The target is a PPOX class F420-dependent oxidoreductase from an unclassified member of the Caldilineaceae.

Target sequence: MKLSDIGNPKYIALETFRQNGQAVRTPVWTVAQEGKLLVWTQGDSWKVRRARNNPRVRVARCDMRGNVQGPWVECVVRSISDDEETKRAMAGLLRRKYPFAVAVLSLIAVIRGTNKGQVVVEIGDV

Starting nanobody, numbered sequentially along the chain: QVQLQESGGGLVQAGGSLRLSCTASGRTSLISETGWFRQAPGKDREFVAAISGSGGYTDNAGSVKGRFTISRDNAKNTVYLQMNSLKPEDTAVYYCAAELSLGPGGLFDKVYWGQGTQVTVSS

Here is the predicted structure of the unmutated complex.
Amino acid sequence: MKLSDIGNPKYIALETFRQNGQAVRTPVWTVAQEGKLLVWTQGDSWKVRRARNNPRVRVARCDMRGNVQGPWVECVVRSISDDEETKRAMAGLLRRKYPFAVAVLSLIAVIRGTNKGQVVVEIGDV
Amino acid sequence: QVQLQESGGGLVQAGGSLRLSCTASGRTSLISETGWFRQAPGKDREFVAAISGSGGYTDNAGSVKGRFTISRDNAKNTVYLQMNSLKPEDTAVYYCAAELSLGPGGLFDKVYWGQGTQVTVSS
């Protein structure tokens, strides 16, 4: 299985691994671009901590609650970026995919102070 | 939002034990995971242990595996770190941290930190 088989779903179940090898499944929004999956999340979140420690991950299509709806793909985190140009590009991609809902939720993040410290996680084929 | 209060730090002889406590207040039902980190003088903050919000999963750094146990008391909104067989290299400020899931899709996840508690292990 390759990431292209995932397509461009709204959510993926992202499995990152604890130090003891146990998988932790988190549903995340994603955007497919150029054979990669992009995830916009908090840089100090623990899914990112796990990915920095072990870039091996697995992904599958899922619903909002993380219930898997397709095959698992073994993949790797290629980069984790907090660059402002990258974050603006990601925000643009998400806004085109989910225009009004993402804009409203992004405004709420600014008000609550969760708009800072965000990263873009690039997931590629092994 | 969540506030975290650590307690239980102090001075202890090598080979001894301490139990750290982390009590959470505020929007505690949104906590997905709570953990302990530590920072020794002149070093980066490092992961020690974590426990899921339900208490069903735990994780420990390799350096403390078998010596430290994380547990939780949901009635008190408190997470414990039992530290046994302490070594001088365990000397650090220990920080409690909690991750809250504030919305779908991972965009609004936020980590809250306590103020830290000093643990000093003398040889």
């Amino acid at each position: 299985m390759k990431l292209s088989d995932i397509g461009n779903p709204k959510y993926i179940a992202l499995e990152t691994f604890r130090q003891n090898g146990q998988a932790v499944r988190t549903p995340v929004w994603t955007v497919a671009q150029e054979g990669k999956l992009l995830v916009w999340t908090q840089g100090d979140s623990w899914k990112v901590r796990r990915a920095r420690n072990n870039p091996r991950v697995r992904v599958a299509r899922c619903d909002m609650r993380g219930n898997v709806q397709g095959p698992w793909v073994e993949c790797v985190v290629r980069s984790i970026s907090d660059d402002e140009e990258t974050k603006r590009a990601m925000a643009g991609l998400l806004r085109r995919k989910y225009p009004f809902a993402v804009a409203v939720l992004s405004l709420i993040a600014v008000i609550r102070g969760t708009n800072k410290g965000q990263v873009v996680v690039e997931i590629g084929d092994v | 939002q969540v506030q975290l209060q650590e307690s239980g730090g102090g001075l202890v002889q090598a080979g001894g034990s301490l139990r750290l406590s982390c009590t959470a207040s505020g929007r505690t039902s949104l906590i997905s995971e709570t953990g302990w980190f530590r920072q020794a003088p002149g070093k980066d903050r490092e992961f020690v242990a974590a426990i899921s919000g339900s208490g069903g999963y735990t994780d420990n750094a390799g350096s403390v595996k078998g010596r430290f146990t994380i547990s939780r008391d949901n009635a008190k909104n408190t997470v414990y770190l039992q530290m046994n067989s302490l070594k001088p290299e365990d000397t650090a400020v220990y920080y409690c941290a909690a991750e809250l899931s504030l919305g779908p899709g991972g965009l609004f996840d936020k980590v809250y930190w306590g103020q830290g508690t000093q643990v000093t292990v003398s040889s």

All structures and changes in binding come from a computational model of the interface, not from measurement.

## L107P

Should the binder carry L107P, its predicted affinity will fall. In CDR3, L107 packs against target W40 and hydrogen-bonds through its backbone to Q42. The variant has no reliable pose, perhaps because proline restricts the backbone and lacks an amide hydrogen. The starting design remains the baseline.

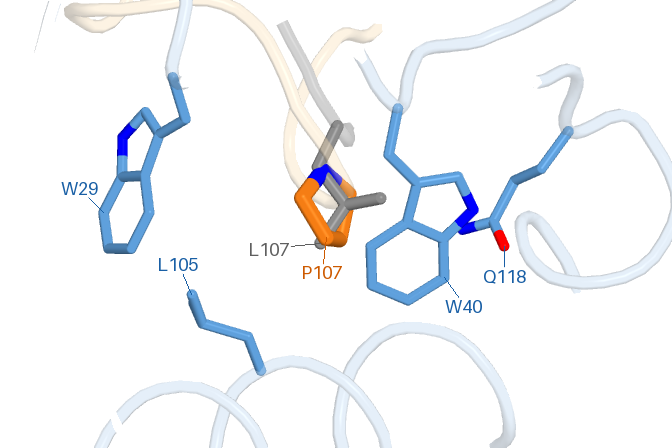
L107P near target W40 and Q118, with the old side chain gray, the new one orange and target residues blue. Here and below, any dashes link polar atoms that lie close in one sampled model; the text follows the consensus of the predictions, so the two can differ.

## L100N

Versus the baseline, the L100N variant is predicted to bind about equally well. This CDR3 position, previously without a stable contact, now hydrogen-bonds to target R112. Backbone bonds to target W29 and Q42 disappear, possibly cancelling the gain. The edit is dropped.

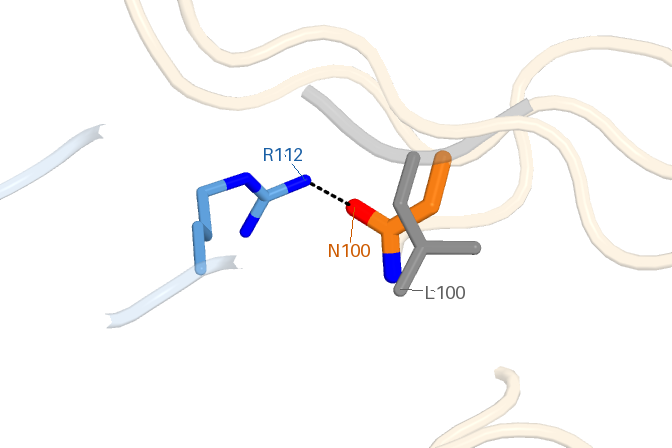
L100N near target R112.

## A97I

The A97I variant looks like a worse binder in the model and is discarded. A97, at the base of CDR3, only grazes target W46. Isoleucine yields no dependable pose, so crowding is only a possible explanation.

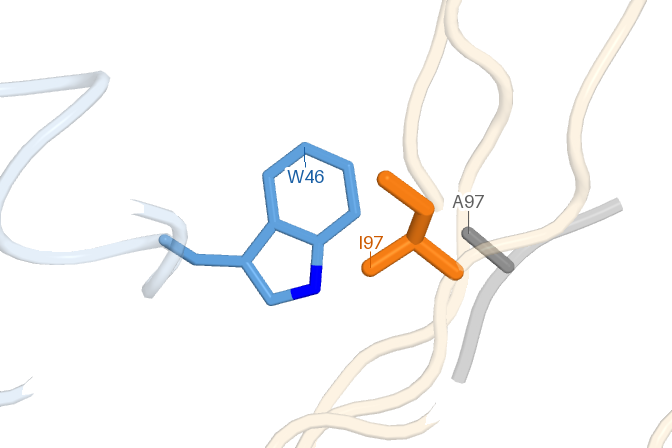
A97I near target W46.

## G35L+G105F+L107S

Relative to the baseline, G35L+G105F+L107S makes the predicted interaction much weaker. Originally, G35 in CDR1 brushes target W46, G105 in CDR3 makes a backbone bond with W29, and L107 rests on W40. The variant cannot be placed reliably, and no single edit can be blamed. None is kept.

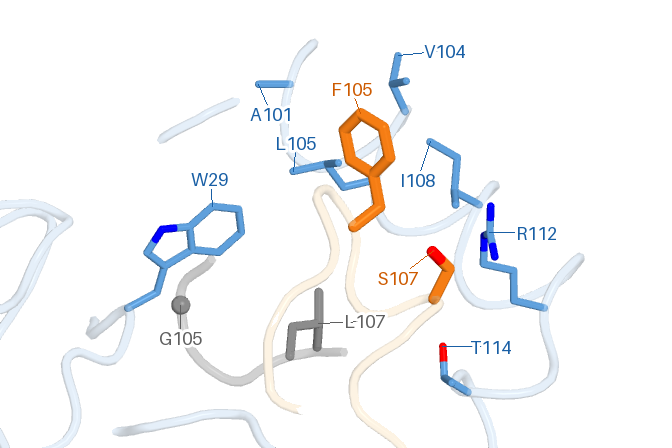
G105F+L107S laid onto the earlier pose, near target W29, L105 and I108.

## D59E+G105F+L107I

With D59E+G105F+L107I, affinity is predicted to rise. In CDR2, the longer E59 keeps aspartate's contacts with target R18 and Q19 and adds salt bridges to R18 and R49. F105 trades glycine's backbone bond for packing against target Y11, W29, M64 and L105. I107 retains target W40 and Q42 while reaching L105, Q118 and T114.

Both charge pairing and hydrophobic burial could contribute, but this variant cannot separate them. It becomes the baseline.

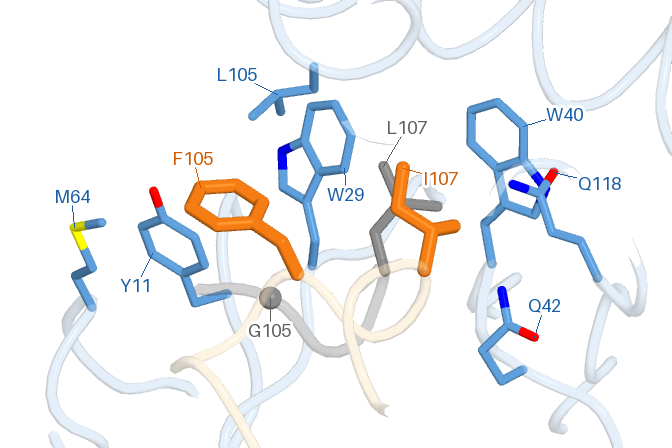
G105F+L107I among target Y11, W29, W40, M64 and L105.

## F108V

The F108V variant is probably the stronger binder, by prediction, and replaces the baseline. Like phenylalanine, this CDR3 valine packs on target helix residues L105, I108 and A109, but its backbone also bonds to R112. A smaller side chain may seat the loop better here, even though binder G106 loses its bonds to target T41 and Q42.

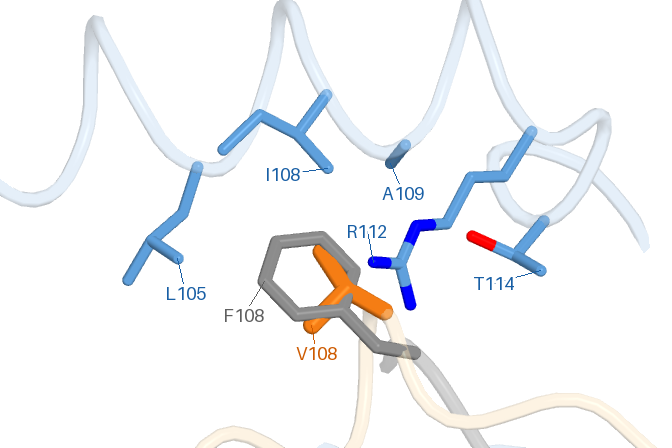
F108V near target L105, I108, A109 and R112.

## F105L

In the model, F105L looks like a far worse binder. Leucine still touches target W29 and L105 but loses Y11 and M64, suggesting that this patch needs the breadth of an aromatic ring. F105 stays.

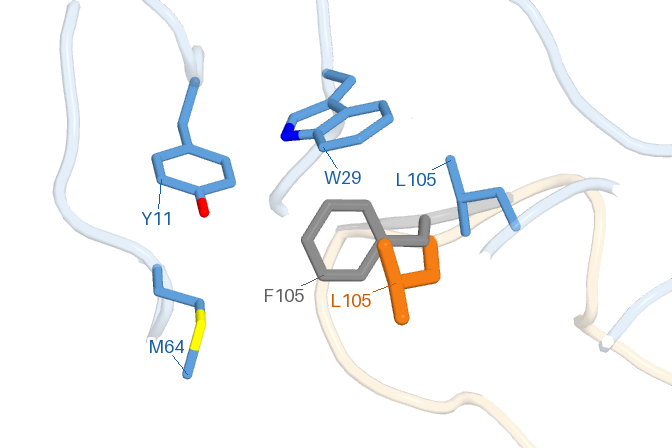
F105L near target Y11, W29, M64 and L105.

## G35K

G35K leaves the predicted interaction neither stronger nor weaker. Lysine packs on target W46, which glycine hardly reaches, but brings positive charge near R50. Binder framework residues F37 and F47 also lose their packing on the target. These effects may offset each other, and the baseline stands.

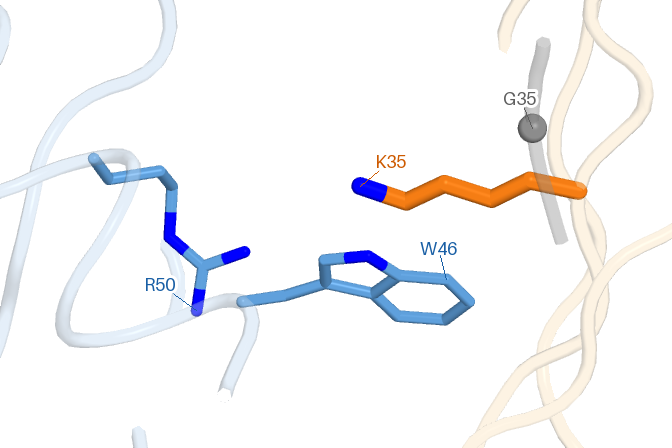
G35K near target W46 and R50.

## G35A+Y57W+G103D

Should the binder carry G35A+Y57W+G103D, its predicted affinity will fall sharply. In the baseline, Y57 in CDR2 packs on target Q22, while the glycines lightly touch target W46 and P27. No trustworthy pose emerges and the cause is unresolved. All three edits are dropped.

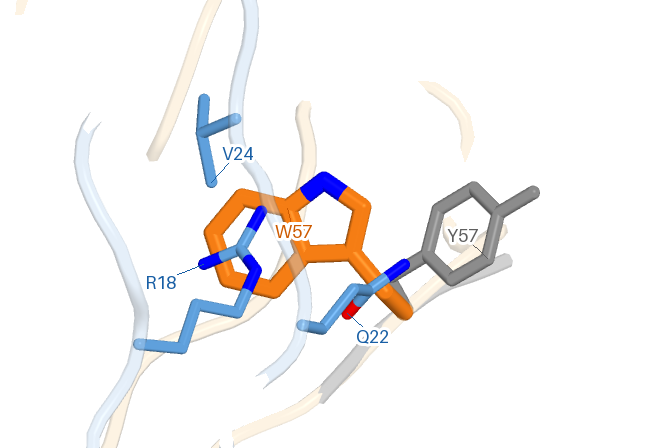
Y57W laid onto the earlier pose, near target R18, Q22 and V24.

## D109S

Versus the baseline, D109S is predicted to be much the weaker binder, and it is set aside. Here D109 in CDR3 only skims target Q42, K47 and T114, although it forms a salt bridge with K47 in the starting design. Serine gives no reliable pose, so the negative charge may matter more than those light contacts suggest.

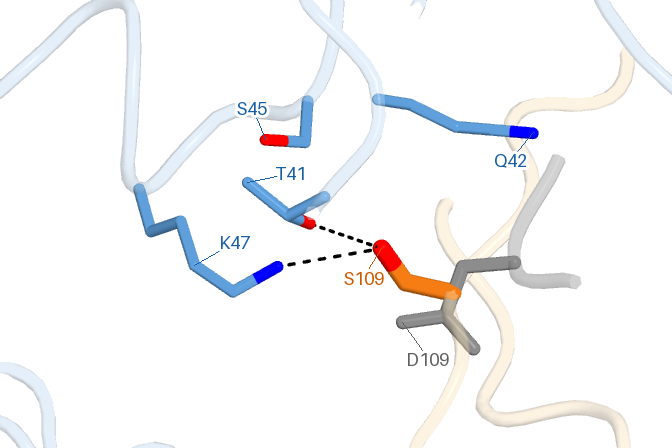
D109S near target Q42 and K47.

## A97L

The A97L variant looks far worse in predicted binding. Leucine packs on target W46 more fully than alanine and new contacts appear elsewhere, but binder V108 loses its bond to target R112. Together with A97I, this suggests that bulk here disturbs the fit. Alanine stays.

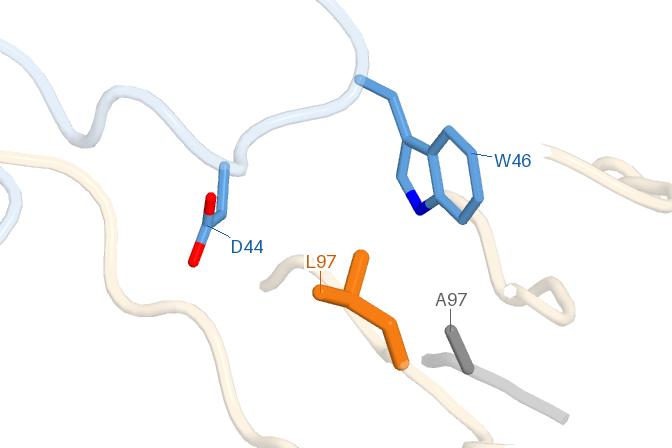
A97L near target D44 and W46.

## G106L

Relative to the baseline, G106L weakens the modelled interaction and is not kept. This CDR3 glycine lies lightly against target W40, T41 and Q42, whereas leucine holds no consistent contact. CDR2 contacts also rearrange, as though the larger residue shifts the binder.

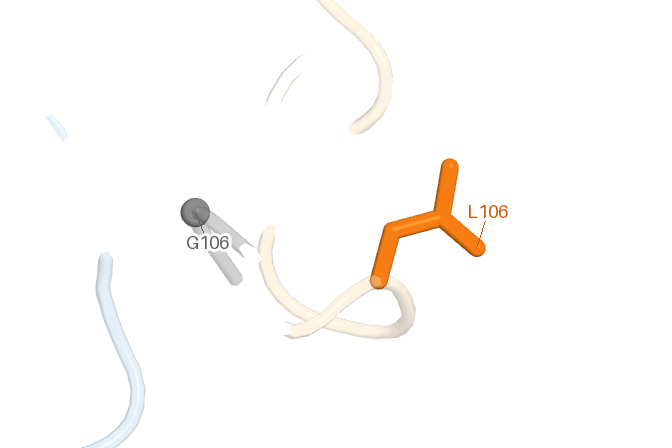
G106L with the old binder laid onto the new pose and no target residue close enough to draw.

## V108L

With V108L, predicted affinity rises, giving a new baseline. Leucine keeps valine's contacts with target L105, I108, A109 and R112, and adds packing on R112. Binder G106 regains its backbone bond to target Q42. Leucine may offer useful reach without phenylalanine's bulky ring.

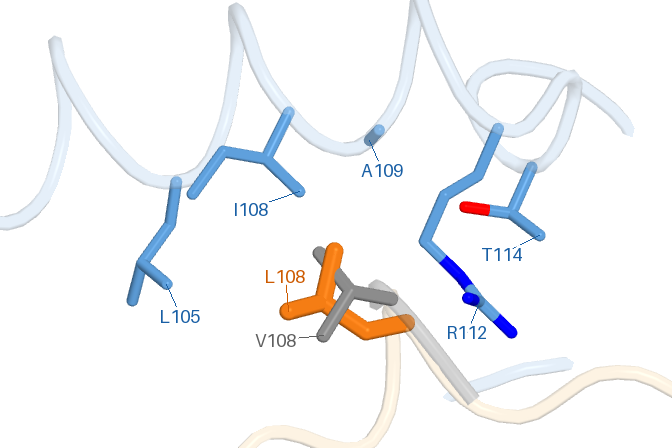
V108L near target L105, I108, A109 and R112.

## Y57N

The Y57N variant is expected to be the stronger binder and becomes the baseline. Tyrosine only packs on target Q22. Asparagine keeps that contact, packs on R18, and hydrogen-bonds to R18 and the A23 backbone, while neighbouring binder T58 bonds to target N20. A compact amide seems to suit this polar surface.

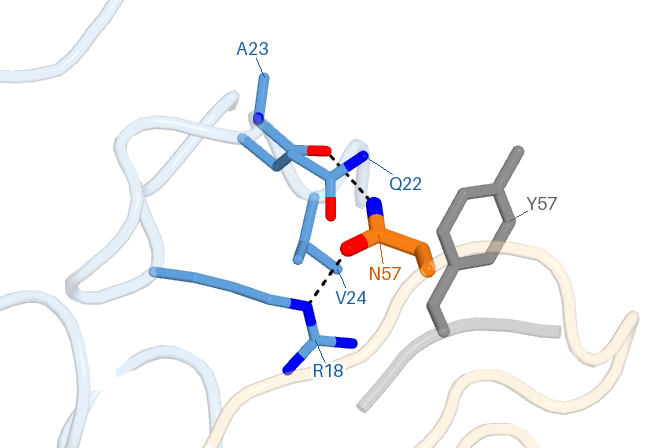
Y57N near target R18, Q22 and A23.

## G106A

G106A looks neither better nor worse in predicted binding. Alanine exchanges glycine's backbone bond with target Q42 for packing on T41. A methyl group apparently fits where leucine does not, but with no gain, glycine is retained.

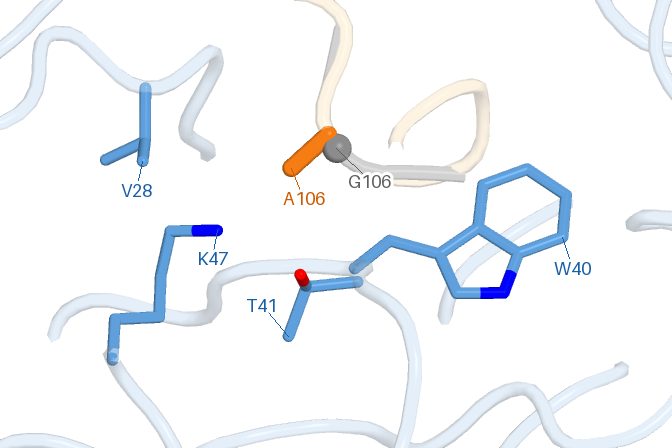
G106A near target W40 and T41.

## F105G

Relative to the baseline, F105G makes the predicted interaction much weaker and is dropped. Glycine recovers its backbone bond to target W29 but gives up the ring's packing on Y11, W29, M64 and L105. Binder P104 and N57 lose contacts too. This reversal isolates position 105 and supports a real contribution from phenylalanine in the model.

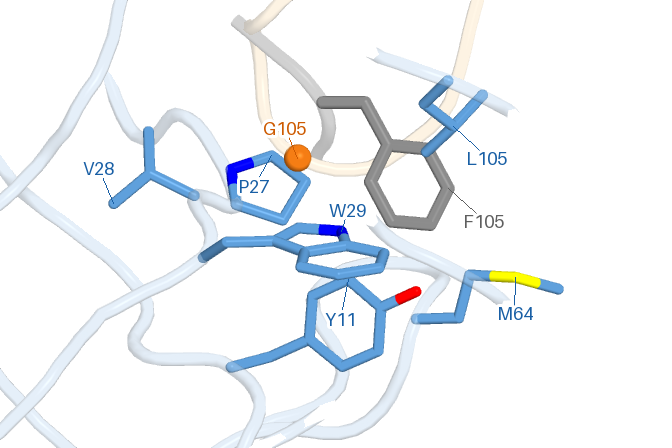
F105G near target Y11, W29, M64 and L105.

## F105S

Should the binder carry F105S, its predicted affinity will fall, so F105 remains. Of the ring's partners, serine touches only target W29. Lost hydrophobic coverage again seems responsible, though the contacts do not explain why serine costs less than glycine or leucine.

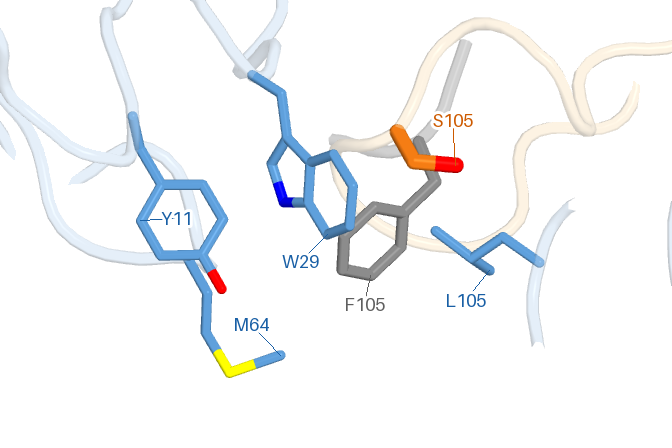
F105S near target Y11, W29, M64 and L105.

## E33M

Versus the baseline, E33M is predicted to bind far more weakly and is discarded. E33 in CDR1 forms salt bridges with target R18 and R50 and packs on W46. Uncharged methionine cannot pair with the arginines, which plausibly explains why no convincing pose is found.

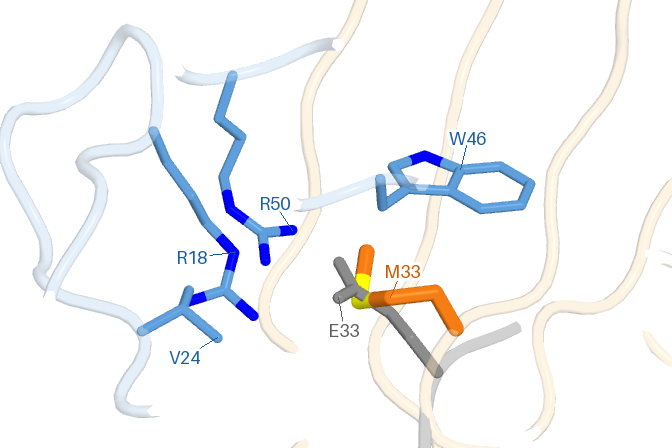
E33M near target R18, W46 and R50.

## What the predictions favor

The best design carries Y57N+D59E+G105F+L107I+F108L. It has a confidently modelled interface and is predicted to bind far better than the start.

Its sequence: QVQLQESGGGLVQAGGSLRLSCTASGRTSLISETGWFRQAPGKDREFVAAISGSGGNTENAGSVKGRFTISRDNAKNTVYLQMNSLKPEDTAVYYCAAELSLGPFGILDKVYWGQGTQVTVSS

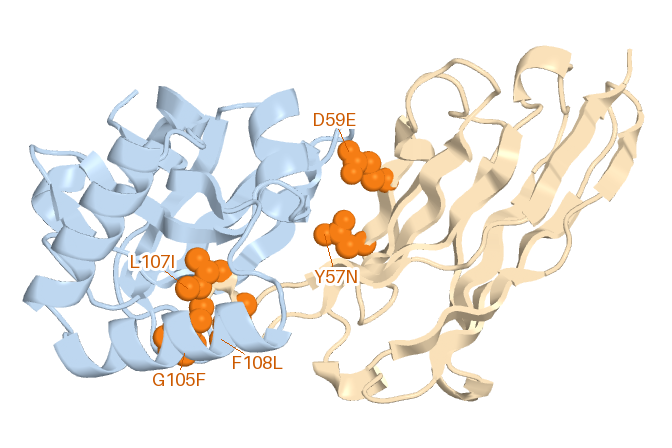
The final complex, with the target pale blue, the binder pale orange and the changed side chains as orange spheres.

On the polar side, the predictions favor acidic binder residues facing the target's basic ones: E33 at R18 and R50, E59 at R18 and R49, and D109 at K47. Binder position 57 does well with a small amide that bonds to target R18 and A23.

In CDR3, they favor an aromatic ring at 105 spanning target Y11, W29, M64 and L105, and leucine at 108 against the target helix through R112. Isoleucine at 107 fits against target W40, though its benefit, like that of E59, is never tested alone.

Binder positions 97 and 106 are best kept small. The predictions argue against proline at 107, replacing the ring at 105, and removing the charge at 33 or 109.